# Nanobody substitutions against a C-type lysozyme inhibitor domain

The target is a C-type lysozyme inhibitor domain-containing protein from Enterobacterales, possibly represented here by a single domain.

Target sequence: MKKMIIVAGALALAGCSYVLPQSSQNLHYQCGTTPLTVSLDGKESTASFLMDGEQLKLKQVLVMSGAKYSDGKYSFWSKGQNAYVERNDKVIMSDCVLVN

Starting nanobody (VHH) sequence: EVQLLESGGGLVQPGGSLRLSCAASGFTISLGFMSWVRQAPGKGPEWVSGIFGVKGTTYYAASVKGRFTISRDNSKNTLYLQMNSLRAEDTAVYYCAREPGAGGYDSSKPRGQGTLVTVSS

Here is the predicted structure of the unmutated complex.
């Protein structure tokens, strides 16, 4: 209902990069006092976000519970409205909660 | 080094109770997601329960909800699983893990040896 306008935006098609029917979304988390915005690309199975001045692009890794994305150094894990980020297997952003 | 040591398994009759423990070292269990995963003989691994973050938000598989309770003691860095109303189908080796992977127990993190729970008359 609210977000089903995706197909209607097909006017500017170049026919190459426009393959939207797979979900793409921005998720806004609050991790304590620090905001974190994660861009999920359902087509590429990636999660992207800014960390320490670098735009990271993490690929999905299969897990039994929740969703996890990693590039071997950083990871982003989420389940429901909760998430956290690790660097080199240490939590660097904890208790991230999805905000409206 | 990261270590996970499970204990508390044993033989118990149907309807009985057990409490499992997982002593963790080398990381802080309250900062992320901790899980219990079980593997019955001859079966693939099954995620059972998880607990997340400083607030301790809990999650359960439908097969155990209402019978099992996950908890932890952050001062001891120890995860617990209280199992009540046990059934024969709960017989398995139980493991604790961080973010258990698709293969059942270890996507990028070590797991312990597990602790065997046998529910039998």
């Amino acid at each position: 209902m609210k977000k089903m306008i995706i197909v209607a935006g097909a006017l500017a098609l170049a026919g190459c990069s426009y393959v939207l029917p797979q979900s793409s979304q921005n998720l806004h988390y609050q991790c304590g006092t620090t905001p974190l915005t994660v861009s999920l690309d359902g087509k590429e199975s990636t999660a992207s976000f800014l960390m320490d001045g670098e735009q990271l692009k993490l690929k999905q890794v299969l897990v039994m519970s929740g969703a996890k994305y990693s590039d071997g150094k950083y990871s982003f894990w989420s389940k429901g409205q909760n998430a956290y980020v690790e660097r080199n297997d240490k939590v660097i952003m904890s208790d991230c909660v999805l905000v409206n | 080094e990261v270590q996970l040591l499970e204990s508390g398994g044993g033989l118990v009759q149907p309807g009985g109770s057990l409490r499992l423990s997982c002593a963790a070292s080398g990381f802080t269990i309250s900062l992320g997601f901790m899980s219990w995963v079980r593997q019955a003989p001859g079966k693939g691994p099954e995620w059972v329960s998880g607990i997340f973050g400083v607030k301790g938000t809990t999650y359960y598989a439908a097969s155990v909800k209402g019978r099992f309770t996950i908890s932890r003691d952050n001062s001891k860095n120890t995860l617990y699983l209280q199992m009540n109303s046990l059934r024969a189908e709960d017989t398995a080796v139980y493991y604790c893990a961080r973010e258990p992977g698709a293969g059942g127990y270890d996507s990028s993190k070590p797991r312990g040896q597990g602790t065997l729970v046998t529910v039998s008359s």

The target site combines strands bearing aromatic W77 and Y84 and charged K68, K79 and E86 with loops bearing M64, S65, D89 and D95. Numbering runs sequentially along each chain, without an antibody scheme.

All structures and binding outcomes here are computed rather than measured. Each variant is built from and compared with the incumbent, the best design so far, which is initially the starting nanobody. Substitutions always refer to the binder.

## F33M and A102F

Is this variant worth synthesizing for tighter binding?

Prediction: No, it probably binds far worse. In the incumbent, F33 in CDR1 rests against target S65, W77, K79 and Y84, while A102 in CDR3 shares a backbone hydrogen bond with target L62. The variant has no reliable pose, and either substitution could be responsible. Neither is kept.

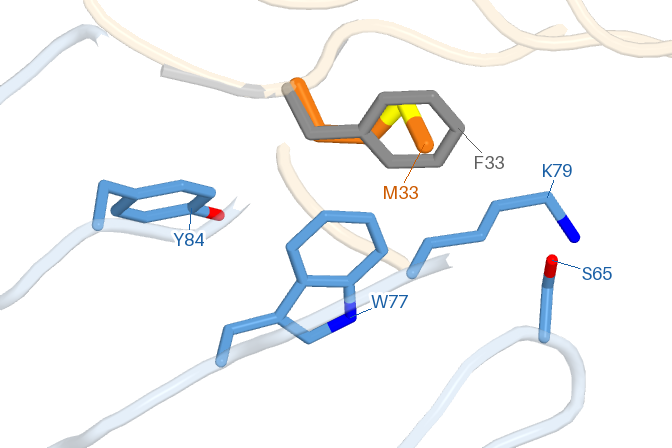
F33M beside target S65, W77, K79 and Y84, with the old side chain gray, the new one orange and target residues blue. Dashes in these pictures mark polar contacts in a single prediction; the text follows the consensus of the predictions, so the two can differ.

## T57G

Would T57G make a stronger or weaker binder?

Prediction: Weaker, so the incumbent stays. T57 in CDR2 only grazes target N82, yet the glycine variant cannot be placed with confidence. So slight a contact does not explain the result, though added backbone flexibility might.

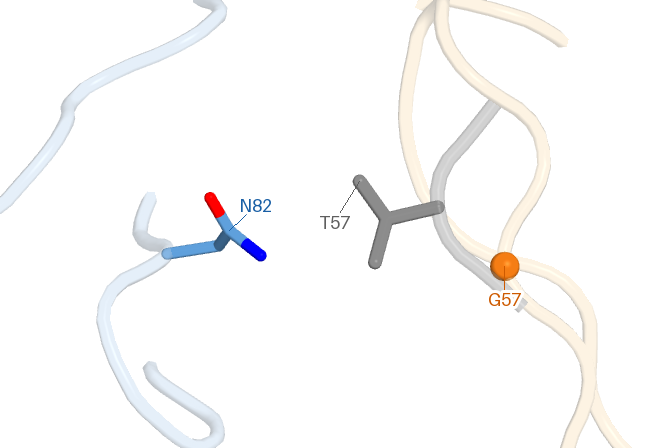
T57G near target N82.

## G53R and Y59F

What do these substitutions do to binding?

Prediction: They greatly impair modelled binding and are dropped. In CDR2, G53 brushes target D95, while Y59 lies against target K79 and hydrogen-bonds to N82. Phenylalanine lacks tyrosine's hydroxyl and arginine adds considerable bulk, so either could account for the uncertain pose.

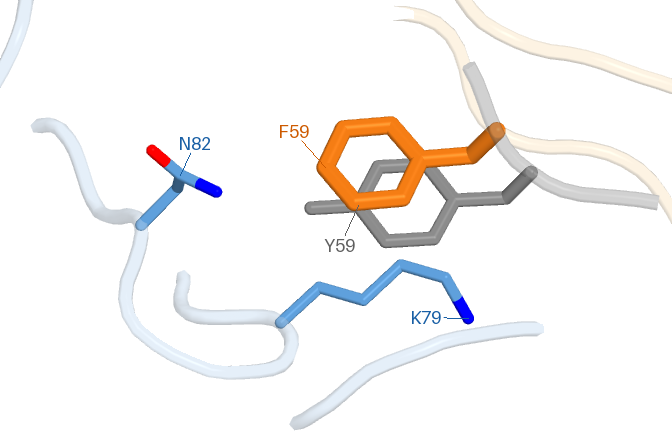
Y59F beside target K79 and N82.

## Y59A

Is Y59A expected to enhance or reduce affinity?

Prediction: It is expected to reduce affinity sharply, and tyrosine stays. No dependable pose emerges. Alanine has neither the ring to cover target K79 nor a hydroxyl for N82, suggesting that at least one of these interactions matters.

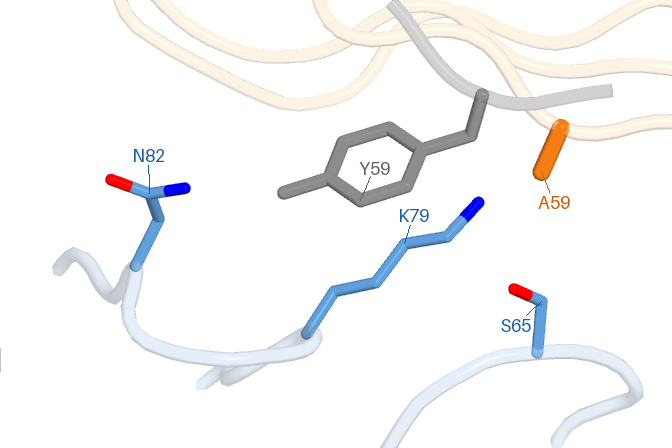
Y59A with target S65, K79 and N82.

## F33W and G101R

Is this variant affinity-enhancing, affinity-reducing or neutral?

Prediction: Strongly affinity-reducing in the model, so both are discarded. Tryptophan enlarges the ring facing target W77 and Y84, and arginine replaces a CDR3 glycine that skims target L62, V63 and M64. Crowding is plausible at either position, but the new contacts are unresolved.

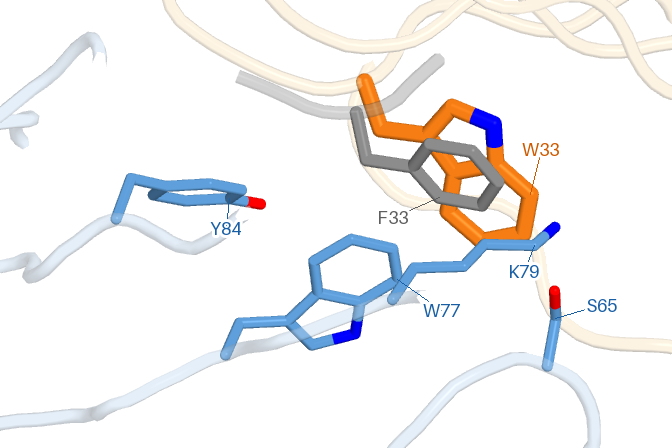
F33W among target S65, W77, K79 and Y84.

## E99M

If tighter binding is the goal, is E99M worth making?

Prediction: No, it probably binds worse, and glutamate stays. E99 in CDR3 forms a salt bridge with target K68, hydrogen-bonds to Y84 and touches W77. Methionine gives no credible pose. Losing those polar bonds seems to outweigh any relief from the nearby negative charge of target E86.

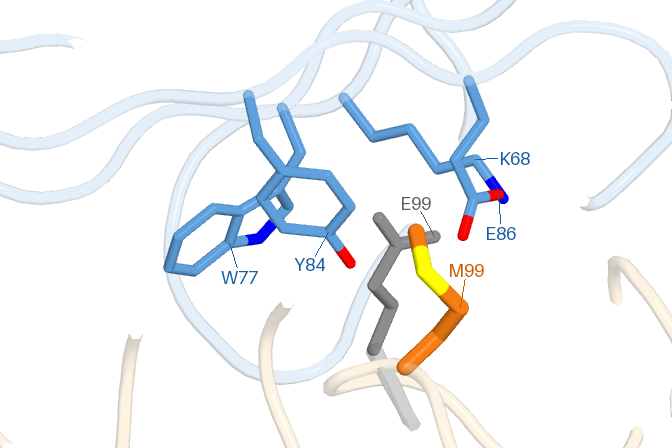
E99M with target K68, W77, Y84 and E86.

## P100I

With P100I, would you call the binder stronger or weaker?

Prediction: Weaker, leaving the incumbent in place. P100 in CDR3 sits against target M64, and their backbones share a hydrogen bond. Isoleucine leaves the pose uncertain, so hydrophobicity alone appears insufficient beside this methionine.

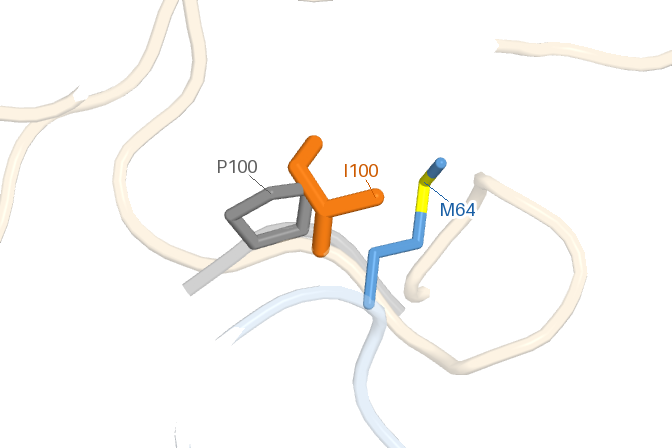
P100I near target M64, with the variant laid onto the incumbent's pose.

## G53N and P100N

How does this pair affect binding?

Prediction: It severely impairs computed binding and is set aside. One asparagine adds a side chain near target D95, and the other puts a polar amide where proline meets target M64. No trustworthy pose results, and the two effects cannot be separated.

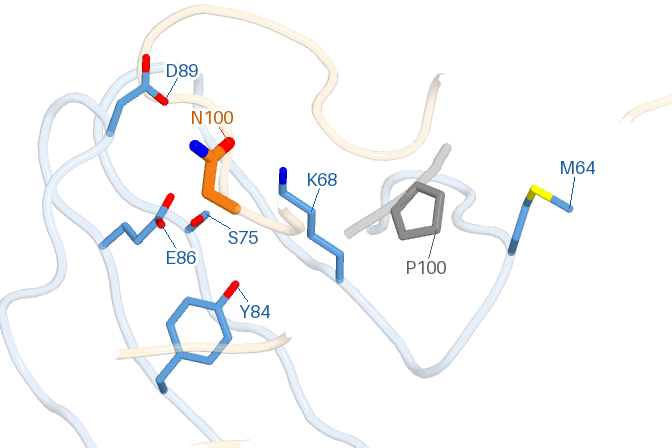
P100N overlaid on the incumbent's pose, with target M64, K68, Y84 and E86.

## F33V and S108N

Should we expect these substitutions to raise or lower affinity?

Prediction: They are expected to lower it, so neither is kept. Valine removes the ring that meets target W77 and Y84, whereas S108 in CDR3 has only glancing contact with target K68 and D89. The lost ring is a plausible cause, but it is not tested alone and the variant's placement is unclear.

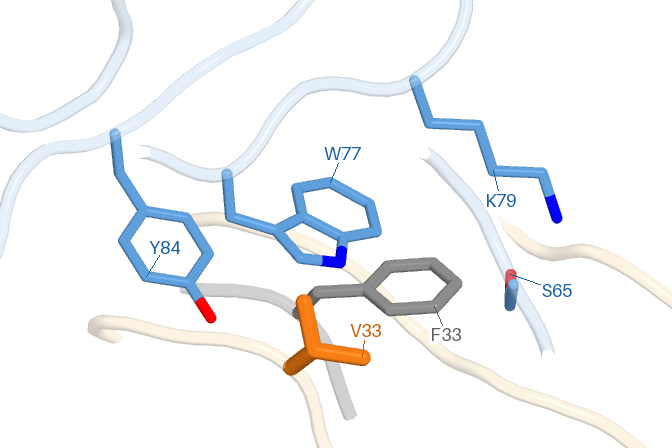
F33V facing target S65, W77, K79 and Y84.

## G53K

Would you classify G53K as affinity-enhancing, affinity-reducing or neutral?

Prediction: Strongly affinity-reducing, with no convincing modelled pose. Binder G53 hardly touches target D95, and a lysine might seem a good partner for that acid. The result suggests that glycine's small size or backbone freedom matters more. Glycine stays.

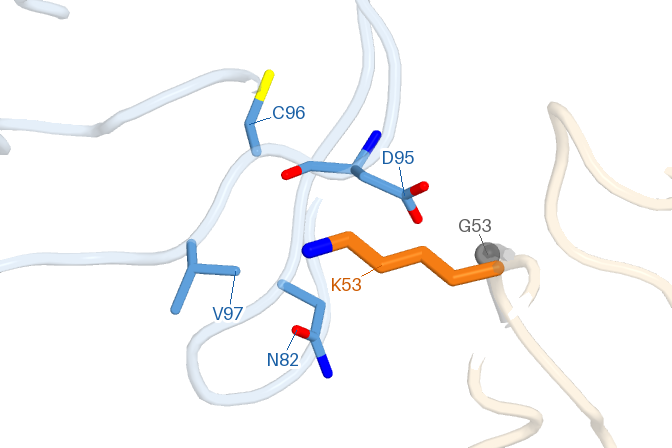
G53K overlaid on the incumbent's pose, near target N82, D95, C96 and V97.

## G104S

Does G104S merit synthesis as a route to tighter binding?

Prediction: No, it probably binds worse and is dropped. G104 in CDR3 lightly touches target M64, and the serine variant has no settled pose. The contacts offer little explanation, although the loop may need a conformation that favors glycine.

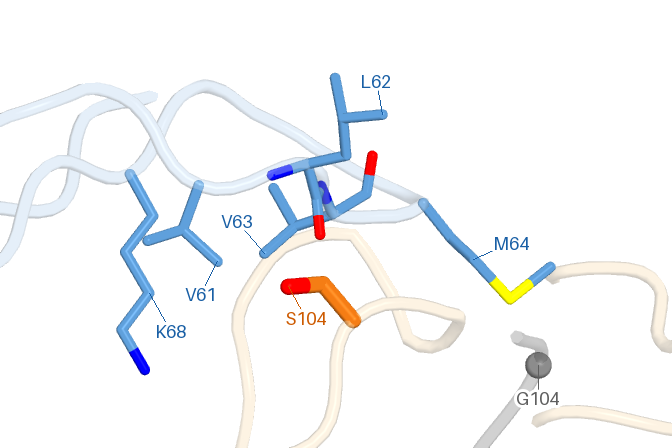
G104S overlaid on the incumbent's pose, beside target V61, L62, V63, M64 and K68.

## F52N

Would F52N leave the binder stronger or weaker?

Prediction: Far weaker, so phenylalanine remains. F52 in CDR2 nestles against target W77, N82, A83 and Y84, while the variant cannot be reliably positioned. A small polar amide probably cannot replace a broad ring on this partly aromatic surface.

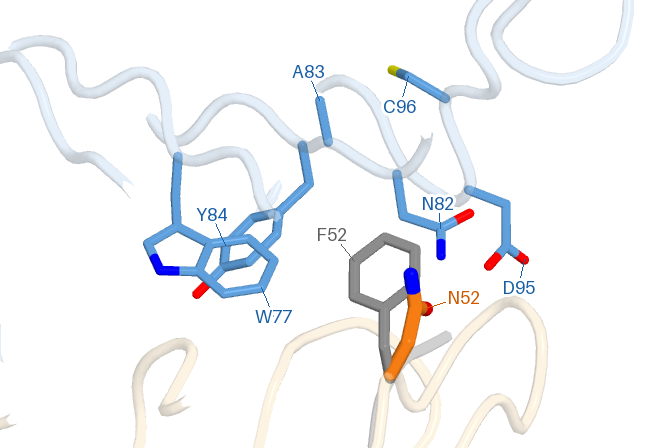
F52N overlaid on the incumbent's pose, with target W77, N82, A83 and Y84.

## S107L and K109D

What happens to binding with these CDR3 substitutions?

Prediction: Modelled binding is impaired, and both are rejected. Binder S107 has no consistent contact, but K109 forms salt bridges with target E86 and D89 despite lying near target K68. Aspartate would probably repel both acids, though the pose is uncertain and leucine may contribute too.

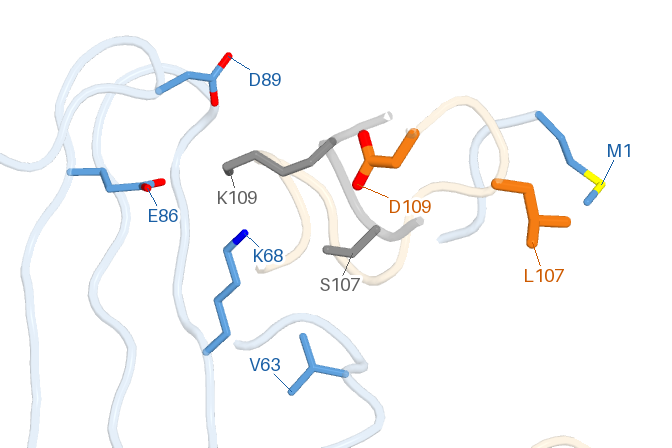
K109D and S107L with target V63, K68, E86 and D89.

## F52K and S108K

Is this pair expected to be affinity-enhancing or affinity-reducing?

Prediction: It is expected to be strongly reducing, so the incumbent holds. One lysine replaces the ring against target W77 and Y84, and the other enters near target K68 and D89. Lost packing or misplaced charge could explain the absence of a reliable pose.

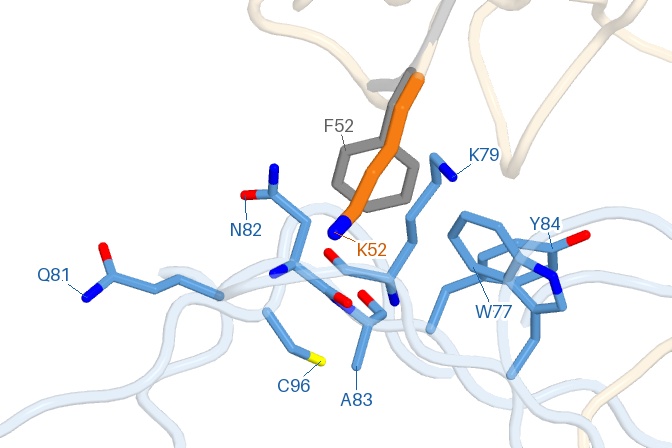
F52K overlaid on the incumbent's pose, among target W77, K79, N82, A83 and Y84.

## G32S

Does G32S count as affinity-enhancing, affinity-reducing or neutral?

Prediction: Strongly affinity-reducing in the model, and glycine is retained. G32 in CDR1 merely brushes target Y84, which does not explain why serine leaves the pose in doubt. Glycine may help position its binder neighbor F33.

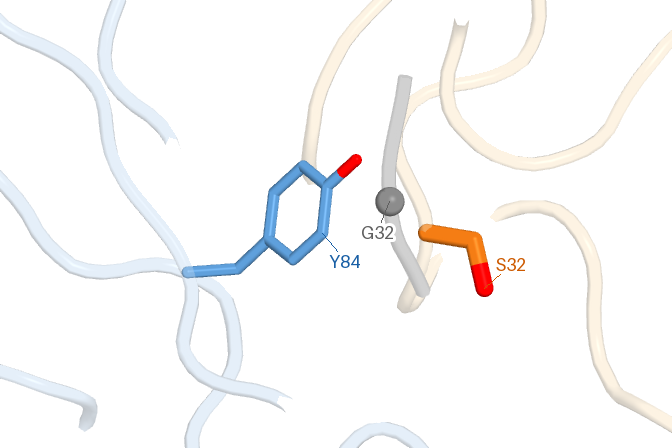
G32S near target Y84.

## L31H and F52N

Is this variant worth making for tighter binding?

Prediction: No, it probably binds far worse and is discarded. L31 in CDR1 leans on target V91 and S94, binder F52 covers the patch around target W77, and the replacements yield no dependable pose. F52N alone already causes a large predicted loss, so the effect of L31H is unknown.

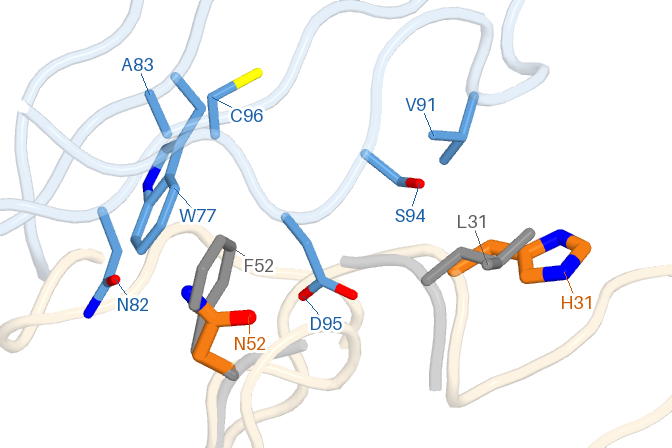
F52N and L31H overlaid on the incumbent's pose, with target W77, N82, A83, V91 and S94.

## V54S and K55G

Would these CDR2 substitutions give a stronger or weaker binder?

Prediction: Much stronger, and this variant becomes the incumbent. Binder V54 rests against target D95 and hydrogen-bonds to it through the backbone. Serine keeps that bond and adds one from its hydroxyl, which plausibly suits a carboxylate better than valine's methyl groups do. Neither lysine nor glycine at binder position 55 makes a steady contact, but glycine could ease the loop's turn, so the credit belongs to the pair.

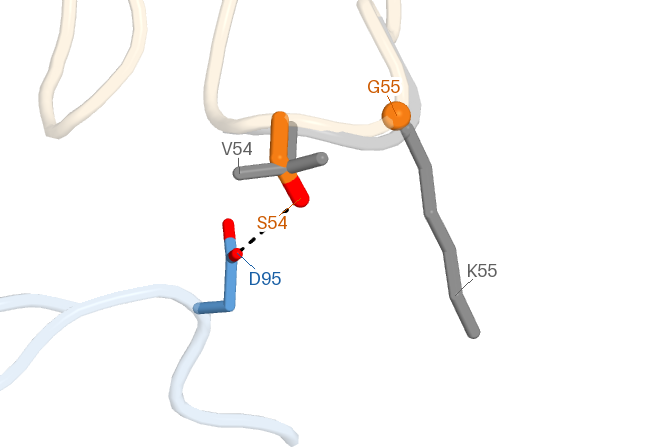
V54S and K55G beside target D95.

## P100T

What does P100T do to binding?

Prediction: It greatly enhances computed binding and joins V54S and K55G in the incumbent. Threonine loses proline's backbone hydrogen bond to target M64 but lies against both M64 and S65. Elsewhere, binder framework P45 gains contact with target M64, binder F33 leaves target S65, and binder A102 loses its packing and backbone bond with target L62.

These shifts suggest that the target loop settles differently against the binder, though they do not fully explain the gain. Isoleucine, also branched near the backbone, fares worse than proline, so threonine's smaller size or hydroxyl may be what counts.

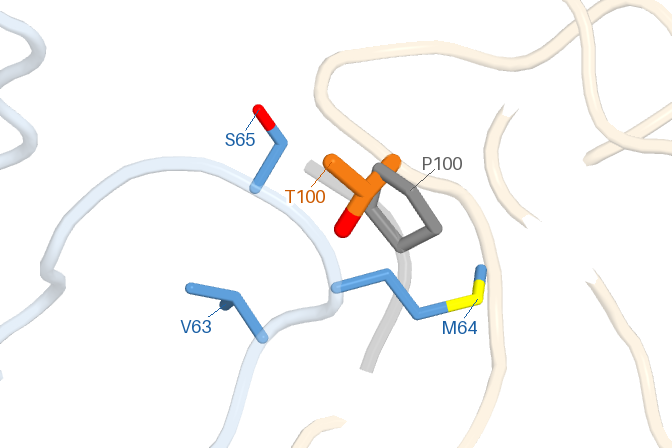
P100T beside target V63, M64 and S65.

## F33L and E99Q

Are these substitutions expected to enhance or reduce affinity?

Prediction: They are expected to reduce it greatly, and neither is carried forward. Leucine removes the aromatic ring against target W77, K79 and Y84. Glutamine can still hydrogen-bond but cannot form the salt bridge with target K68. The pose is unresolved, and either loss could matter.

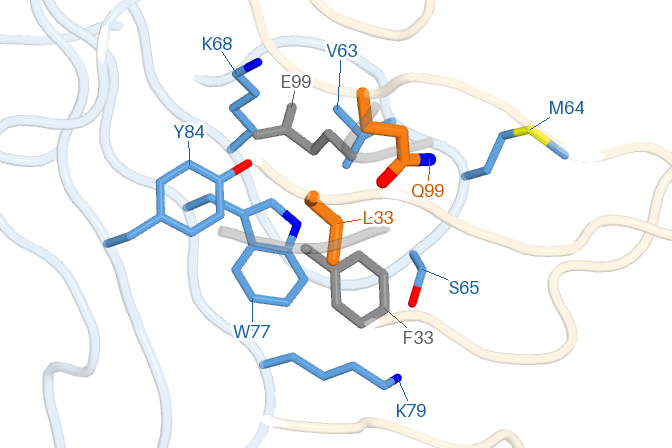
E99Q and F33L with target K68, W77, K79 and Y84.

## The design with V54S, K55G and P100T

The best design overall carries these three substitutions, ranks far above the start and has a confidently predicted interface.

Final sequence: EVQLLESGGGLVQPGGSLRLSCAASGFTISLGFMSWVRQAPGKGPEWVSGIFGSGGTTYYAASVKGRFTISRDNSKNTLYLQMNSLRAEDTAVYYCARETGAGGYDSSKPRGQGTLVTVSS

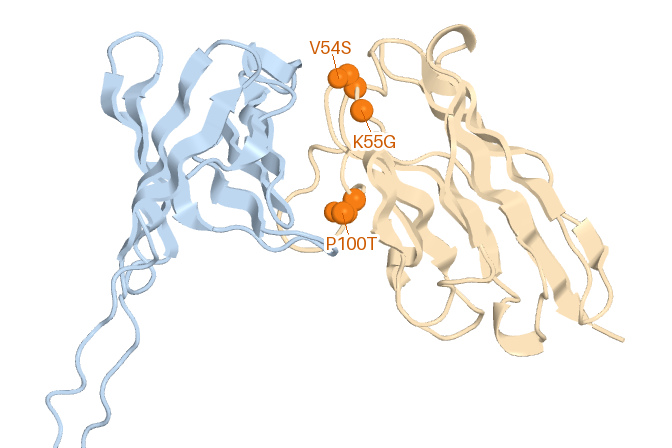
The whole final complex, with the target pale blue, the binder pale orange and side chains that differ from the start as orange spheres.

## What this target wants from a binder

The predictions favor aromatic side chains over the target's strands: binder F33 against W77, K79 and Y84, binder F52 against W77, N82 and A83, and binder Y59 against K79 with a hydrogen bond to N82. Single substitutions support F52 and Y59, whereas F33 changes only in pairs.

They also favor complementary charges. In the final model, binder E99 and D106 pair with target K68, binder R98 with target E86, and binder K109 with target E86 and D89. Of these, only E99 is tested alone.

At the target's loops, the preferred design uses small hydroxyl-bearing residues: binder S54, accompanied by G55, at target D95, and binder T100 at target M64 and S65. Binder framework residues V37, P45 and W47 give that methionine a nonpolar surface.

The predictions argue against stripping the rings from binder positions 52 and 59, replacing E99 with methionine, or placing isoleucine at 100. They also favor keeping binder G32, G53, G104 and T57, where substitution is costly even though contact with the target is slight.